# Fitting an antibody Fv to a J domain-containing protein

The starting design is an antibody Fv that rests against a largely helical surface of its target, a J domain-containing protein.

Starting design: VH: QVQLQESGAEVMKPGASVKISCKATGYSITSNALEWMKQRPGGGLEYIGEIALIFGTIYYNEKFKGKATFTADTSSNTAYMQLSSLTSEDSAVYYCARDANGLDYWGQGTTLTVSS VL: DIELTQSPATLSVTPGDSVSLSCRASQSVDDYLHWYQQKSHEPPRLLIKYASQLESGIPSRFSGSGSGTDFTLSINSVETEDFGMYFCGQDDDEPDTFGGGTKLEIK

Target: MNYYDILGVDENADSESIKKAYKKLAKKHHPDLNPENVKSSEEHFKKINEAYHVLIDDKEREKYDQFGSEYIPRKAPQWQATNVWTGTWDYIR

Here is the predicted structure of the unmutated complex.
């Protein structure tokens, strides 16, 4: 299931349409507004927020459109995130 | 080329139940919420509720709880609404519509006539 | 439930006239207000989304304005194909609700 499906918008939706869809869904699925179903609401809200974060940013959206379900949002540069680094990348799982 | 095709007109007796189908083509019913509306002759539109398969959620307008039941078959890309315990007040045209920043595609409508 | 009140109930005009249709909400719906056209024996058709955004394929003589509680649909130079019913609908808060409609008819 892709980010456009999660927000219920076309793949060609402009940023304003994405923002409107996000605000409607966020209100509907906000955990504070759904106390009887907090756990499922939190899961839905996380999905909605992830989709929005990617699709509202032109650069991240372009990467998402190119890579689809294999897209993973970039982290900070690698030298900052070093537990162990055996290779490379990176940056994308 | 999104299209919603509803089942044909129904004439029913009071107390019966009816199941209206809404087959989607051009998109998956698992992506957008699908809404159901009622329109009585000469009247406005009344929201019955929605099914949002992407979240596994169903909402019924309080007026229609116990009257309407939503189901779907993702393998046939078809949504269903069952109306139970029919009365003459249920005689209306029923629409399914896709929610995509407004109700951008509507079925052609299913006319239900409930008469003794 | 959010009540949408449309006025006038009927608007009789001659082709070429410009008209405005009103929709008033009982509480703010922000701009989550959409306009639909319904001709006889047809399903509604989305005209304007989010108060002012023209839906693809809709003639530019249609426009919408407003936010909060007061909304207007305007038709600049009505054409014969525009006669029919016009509904506003809100999806800001459940349950979704619709106005009672304005009938645009030929004078």

All structures here are models, and the effects on binding are computed from them, not measured. Binder residues carry H: or L: for the heavy or light chain, target residues have no prefix, and numbering is sequential along each chain.

In CDR-H2, H:Ile54 lies against Met1, Asp5 and Ile6, while H:Phe55 nestles among Ile6, His29, His44 and Ile48. Elsewhere, acidic side chains pair with a row of target lysines: L:Asp31 with Lys20, H:Asp99 and L:Asp91 with Lys24, L:Asp92 with Lys27, and H:Glu50 and L:Glu94 with Lys28.

## Candidate 1

What happens with tyrosine in place of L:Asp92 and aspartate in place of L:Glu94?

Result: Predicted binding is about the same, and neither swap is kept. These CDR-L3 positions lose their salt bridges to Lys27 and Lys28 and now only graze the lysines. A backbone hydrogen bond to Lys27 also goes. The contacts do not explain why this costs so little.

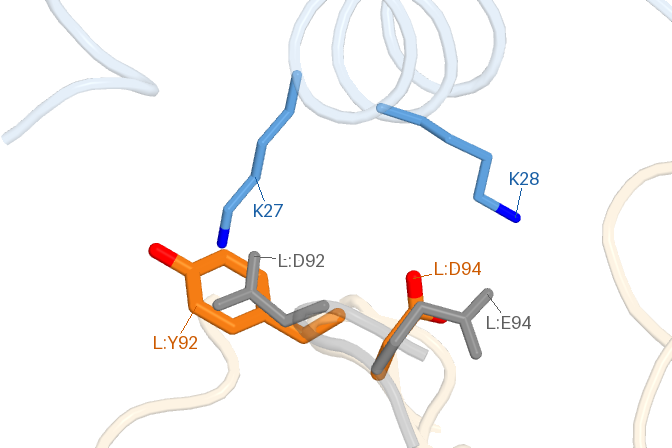
Tyrosine in place of L:Asp92 and aspartate in place of L:Glu94, with old side chains gray, new ones orange, and the target's Lys27 and Lys28 blue. Here and below, any dashes link polar atoms that lie close in one sampled model; the text counts only contacts that most of the models share.

## Candidate 2

How does leucine fare in place of H:Ile54?

Result: Predicted affinity decreases. Isoleucine touches Met1, Asp5 and Ile6, whereas the leucine variant cannot be placed reliably. The two side chains share size and hydrophobicity, so the position of the branch may matter.

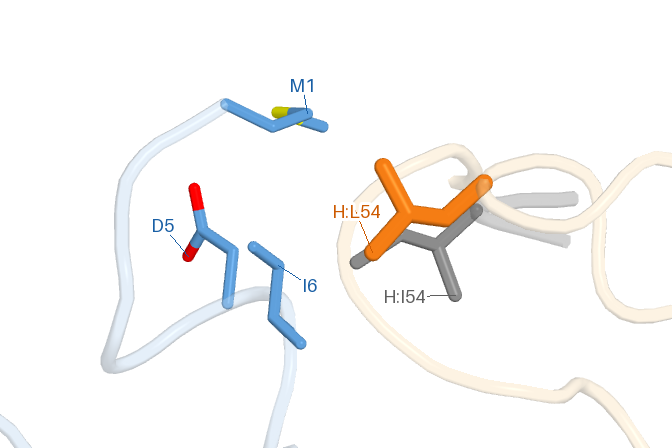
Leucine in place of H:Ile54, beside Met1, Asp5 and Ile6.

## Candidate 3

What does arginine do in place of L:Asp91?

Result: The modelled interaction gets weaker. The aspartate lies against Lys24 and forms a salt bridge with it. Arginine's position is uncertain, but it probably turns that attraction into repulsion.

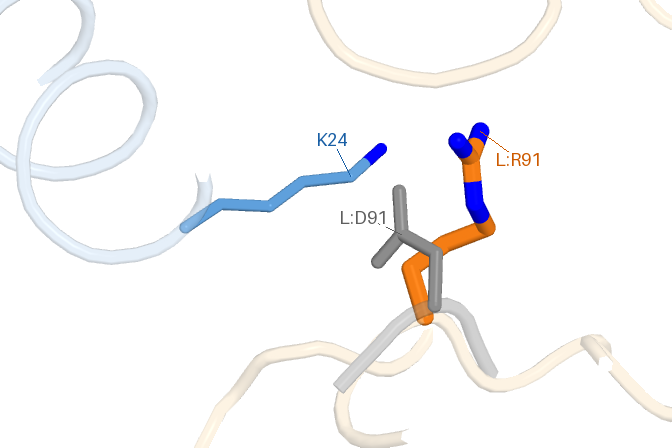
Arginine in place of L:Asp91, overlaid on the earlier pose near Lys24.

## Candidate 4

What about tryptophan in place of both H:Ile54 and L:Asp91?

Result: The pair is predicted to destabilize the complex. No dependable arrangement emerges. One large ring may crowd the surface around Met1 and Ile6, and the other removes a charged partner of Lys24. Either could be responsible.

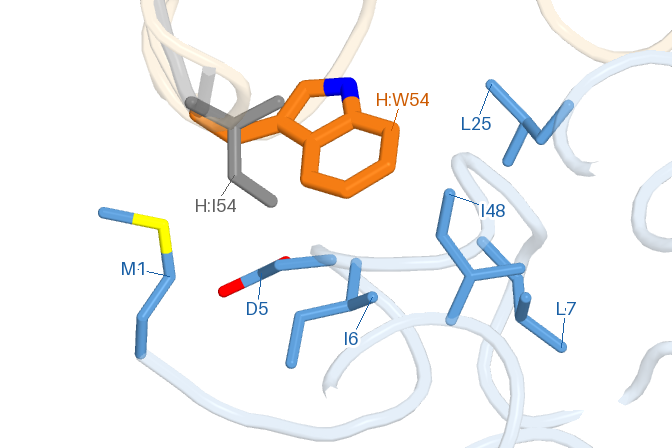
Tryptophan in place of H:Ile54, overlaid on the earlier pose near Met1, Asp5, Ile6 and Ile48.

## Candidate 5

What follows from histidine in place of L:Tyr32 and lysine in place of L:Asp92?

Result: Predicted binding is far weaker. In CDR-L1, the tyrosine rests against Lys20 and Lys24 and hydrogen-bonds to the Lys20 backbone, while L:Asp92 pairs with Lys27. The new contacts are uncertain, but a smaller ring and a positive charge facing the lysines could both contribute.

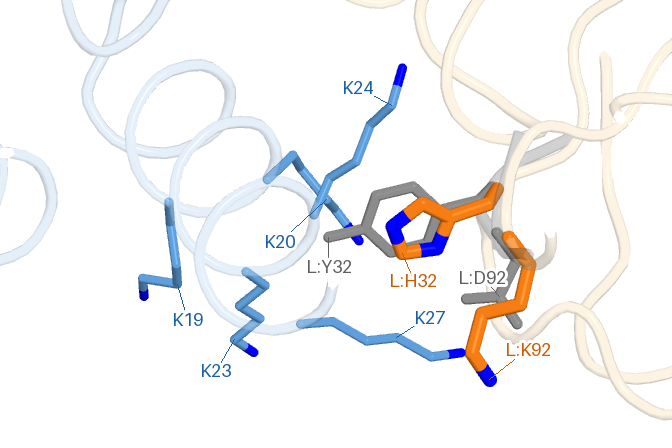
Histidine in place of L:Tyr32 and lysine in place of L:Asp92, overlaid on the earlier pose near Lys20, Lys24 and Lys27.

## Candidate 6

What is the effect of lysine in place of H:Arg98?

Result: The modelled interface deteriorates. This CDR-H3 arginine has no lasting contact with the target, and the variant has no trustworthy pose. Since the charge is preserved, arginine's shape or hydrogen bonding may support the loop from within.

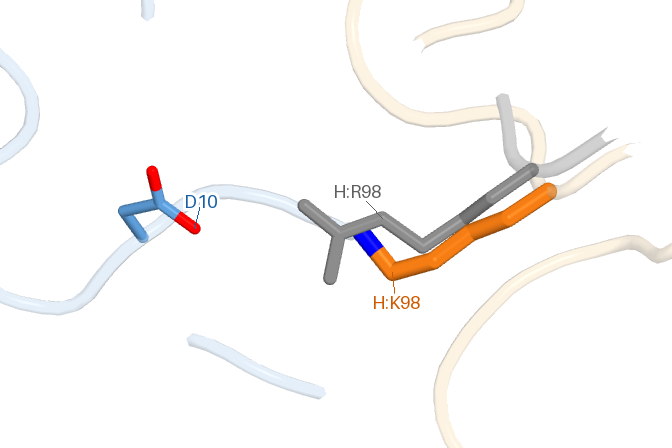
Lysine in place of H:Arg98, shown with Asp10.

## Candidate 7

How does the design respond to valine in place of H:Ile54 and aspartate in place of L:Glu94?

Result: Predicted affinity increases, making this the best design so far. Valine keeps Met1 and Ile6 but lets go of Asp5 in this model, and aspartate retains the Lys28 salt bridge, unlike in candidate 1. Valine shares isoleucine's branching next to the backbone, which may suit this site, although neither swap is tested alone.

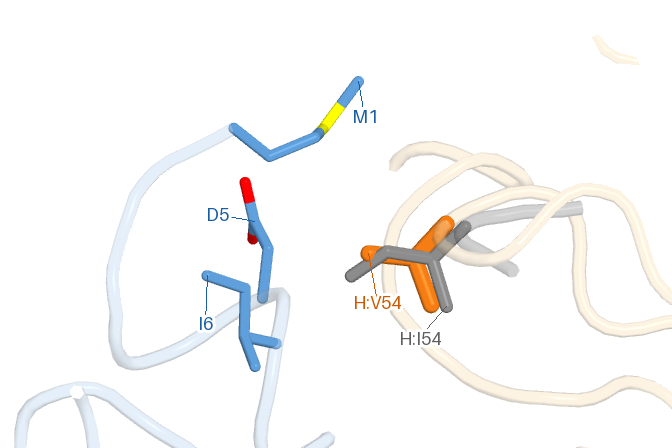
Valine in place of H:Ile54, beside Met1, Asp5 and Ile6.

## Candidate 8

What changes with proline in place of L:Asp93?

Result: Predicted binding is weaker. Aspartate only brushes Lys27, and proline makes no consistent contact. Next door, L:Asp92 loses its backbone hydrogen bond to Lys27, although Lys24 gains packing from L:Tyr32 and a backbone hydrogen bond with L:Asp91. Proline's rigid ring may reshape CDR-L3 unfavorably.

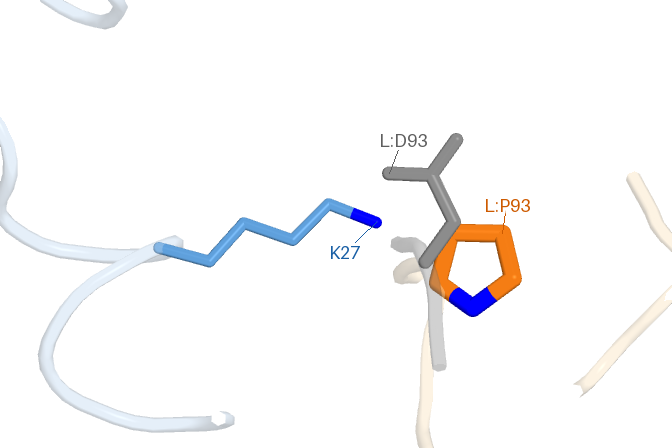
Proline in place of L:Asp93, near Lys27.

## Candidate 9

How does glycine perform in place of H:Asn101?

Result: The swap is predicted to destabilize the complex. The CDR-H3 asparagine leans on Ser17, and the variant's placement is unclear. With no side chain, glycine probably forfeits that contact and may loosen the loop.

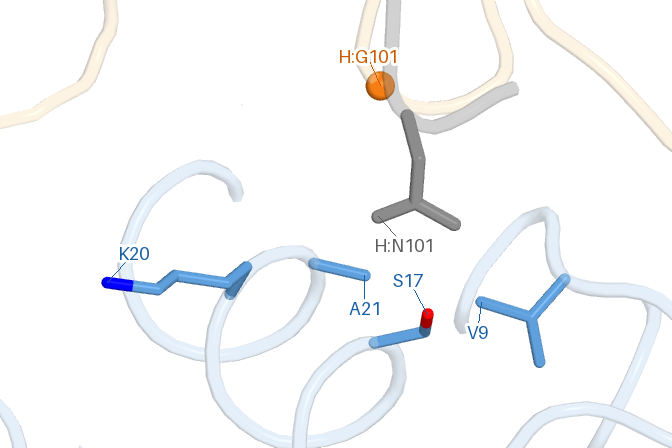
Glycine in place of H:Asn101, overlaid on the earlier pose near Val9, Ser17, Lys20 and Ala21.

## Candidate 10

What comes of threonine in place of H:Arg98 and phenylalanine in place of H:Asn101?

Result: Predicted affinity decreases sharply. The model settles on no reliable geometry. Threonine may remove internal loop support, and phenylalanine may fit poorly where asparagine meets Ser17, but their effects cannot be separated.

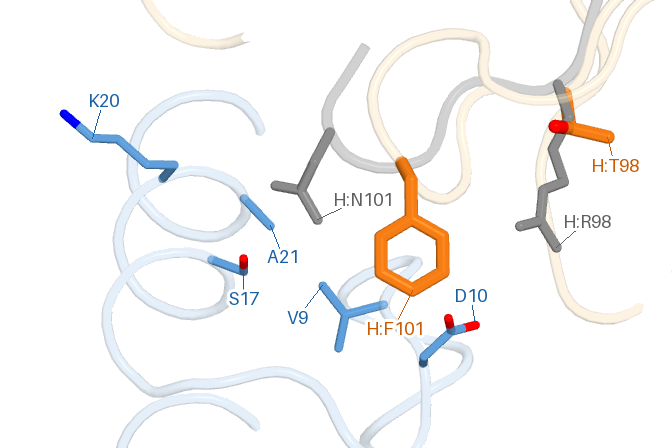
Threonine in place of H:Arg98 and phenylalanine in place of H:Asn101, overlaid on the earlier pose near Asp10, Ser17 and Lys20.

## Candidate 11

What happens with arginine in place of H:Thr30 and tyrosine in place of H:Phe55?

Result: The modelled interaction gets stronger, and both swaps carry forward. Tyrosine preserves the ring's packing and the backbone hydrogen bond to His44, and adds a hydrogen bond to the Ile6 backbone. In CDR-H1, arginine only skims Met1, where threonine sat closely. The new bond is a tempting explanation, but this pair alone cannot establish it.

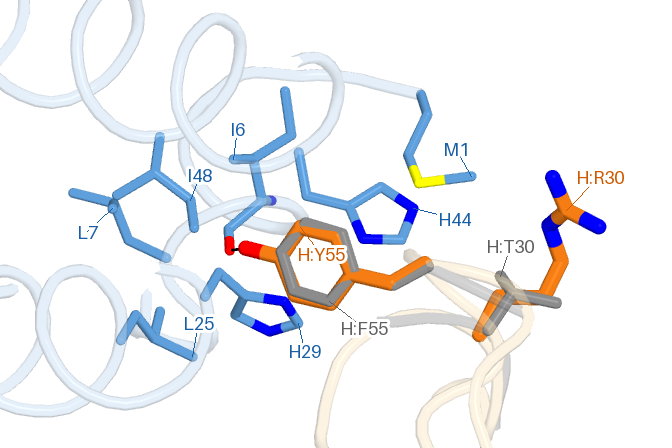
Arginine in place of H:Thr30 and tyrosine in place of H:Phe55, with Met1, Ile6, His29, His44 and Ile48.

## Candidate 12

What does glutamine do in place of H:Ala52?

Result: The modelled interface improves greatly, giving a new best design so far. Alanine has no stable target contact, while glutamine reaches from CDR-H2 to hydrogen-bond with His29. In the light chain, L:Asp30 gains a salt bridge to Lys23, and L:Tyr32 shifts its packing from Lys24 to Lys23. The longer, neutral amide may help both directly and by adjusting how the Fv sits.

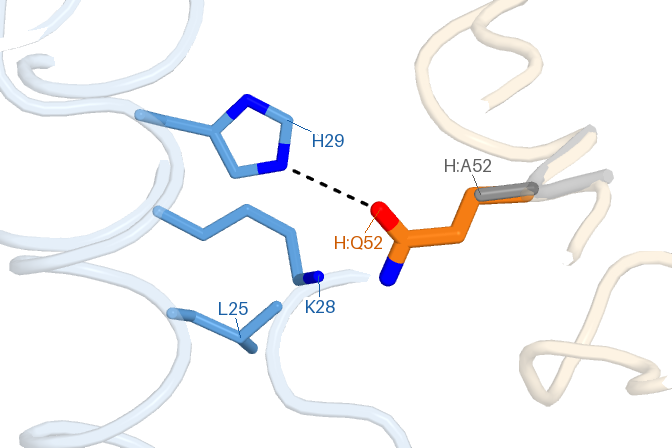
Glutamine in place of H:Ala52, beside Leu25, Lys28 and His29.

## Candidate 13

What about aspartate in place of H:Gln52 and tryptophan in place of L:Tyr50?

Result: Predicted binding is much weaker. Aspartate loses the His29 bond and scarcely reaches Lys28. In CDR-L2, tryptophan keeps tyrosine's contact with Lys20 and adds Ser17.

Elsewhere, H:Ser31 trades its Asp5 hydrogen bond for packing, H:Val54 loses a regained contact with Asp5, and H:Tyr55 picks up Leu25. The hydrogen bond to the Gly8 backbone passes from H:Asn32 to H:Asn101. Given candidate 12, losing glutamine is a likely cause, though tryptophan may contribute.

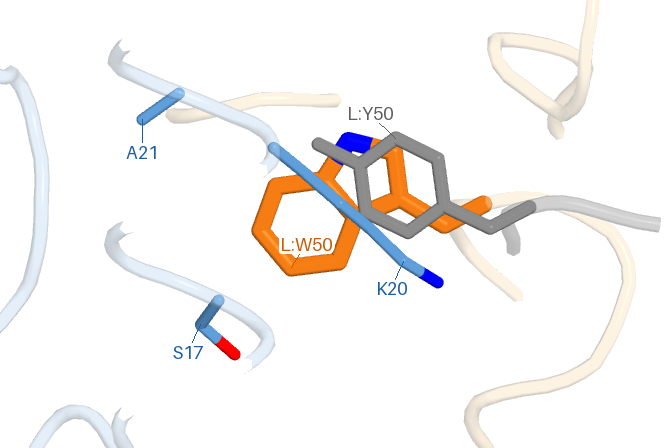
Tryptophan in place of L:Tyr50, beside Ser17, Lys20 and Ala21.

## Candidate 14

What follows from methionine in place of H:Ser31 and arginine in place of L:Asp30?

Result: The modelled interface deteriorates markedly. Serine hydrogen-bonds to Asp5, and aspartate pairs with Lys23. The variant's contacts are unresolved, but methionine lacks the hydroxyl and arginine should repel lysine, so both are suspects.

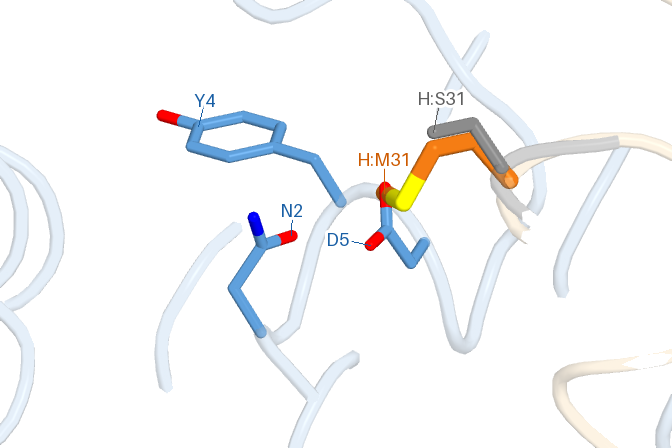
Methionine in place of H:Ser31, overlaid on the earlier pose near Asn2, Tyr4 and Asp5.

## Candidate 15

How does glutamate fare in place of L:Asp30?

Result: Predicted affinity is essentially unchanged, and aspartate stays. The Lys23 salt bridge survives, although L:Tyr32 no longer rests on that lysine. This position seems to accept an acid of either length.

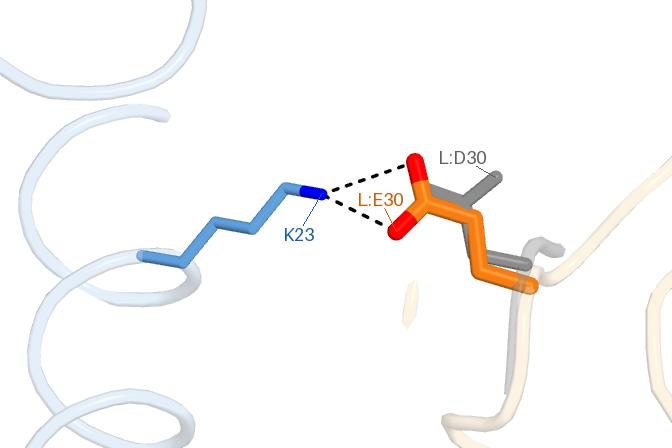
Glutamate in place of L:Asp30, beside Lys23.

## Candidate 16

What is the effect of phenylalanine in place of H:Tyr55?

Result: The modelled interaction holds about steady, and tyrosine is retained. Phenylalanine loses the bond to the Ile6 backbone but keeps the ring contacts and the backbone bond to His44. The hydroxyl therefore seems to add little here, which cautions against crediting it for candidate 11.

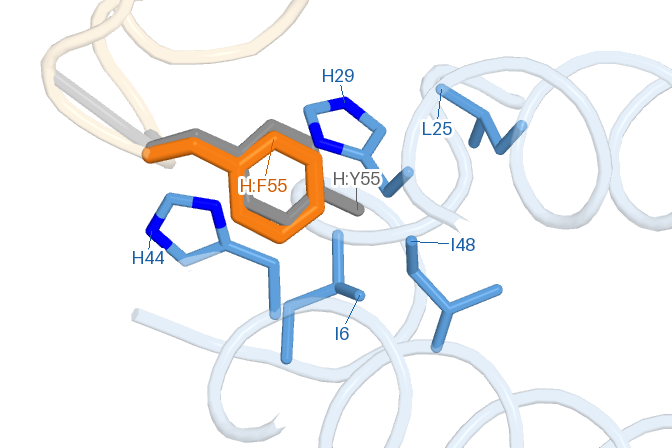
Phenylalanine in place of H:Tyr55, among Ile6, Leu25, His29, His44 and Ile48.

## The final design

Candidate 12 is the best overall, with a confidently modelled interface and far stronger predicted binding than the start. It carries the new residues H:Arg30, H:Gln52, H:Val54, H:Tyr55 and L:Asp94.

Final design: VH: QVQLQESGAEVMKPGASVKISCKATGYSIRSNALEWMKQRPGGGLEYIGEIQLVYGTIYYNEKFKGKATFTADTSSNTAYMQLSSLTSEDSAVYYCARDANGLDYWGQGTTLTVSS VL: DIELTQSPATLSVTPGDSVSLSCRASQSVDDYLHWYQQKSHEPPRLLIKYASQLESGIPSRFSGSGSGTDFTLSINSVETEDFGMYFCGQDDDDPDTFGGGTKLEIK

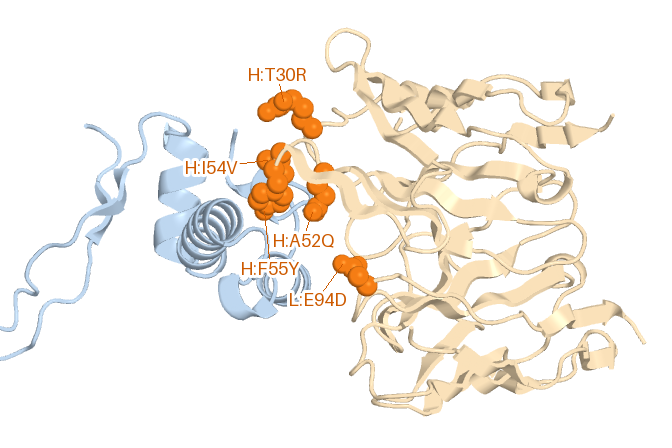
The whole final complex, with the target pale blue, the binder pale orange, and side chains that differ from the start as orange spheres.

## What this target wants from a binder

In CDR-H2, the predictions favor a neutral hydrogen-bonding side chain long enough to reach His29: H:Gln52 gives the only gain traced to a single swap. They also favor a compact, beta-branched residue such as H:Val54 against Met1 and Ile6, and either H:Tyr55 or H:Phe55 among Ile6, His29, His44 and Ile48.

Along the lysines, the favored design is acidic. L:Asp31 meets Lys20, L:Asp30 meets Lys23, H:Asp99 and L:Asp91 meet Lys24, L:Asp92 meets Lys27, and H:Glu50 and L:Asp94 meet Lys28, though candidate 1 suggests that not every bridge is essential. The rings of L:Tyr32 and L:Tyr50 lie against Lys20. Small polar residues complete the interface, with H:Ser31 at Asp5, H:Asn32 at Gly8 and H:Asn101 at Ser17.

The predictions argue against positive charges facing the lysines, leucine in place of H:Ile54, proline in place of L:Asp93, and the replacements tried for H:Arg98 and H:Asn101. Even a residue with little target contact can be worth preserving, perhaps because it holds a binding loop in shape.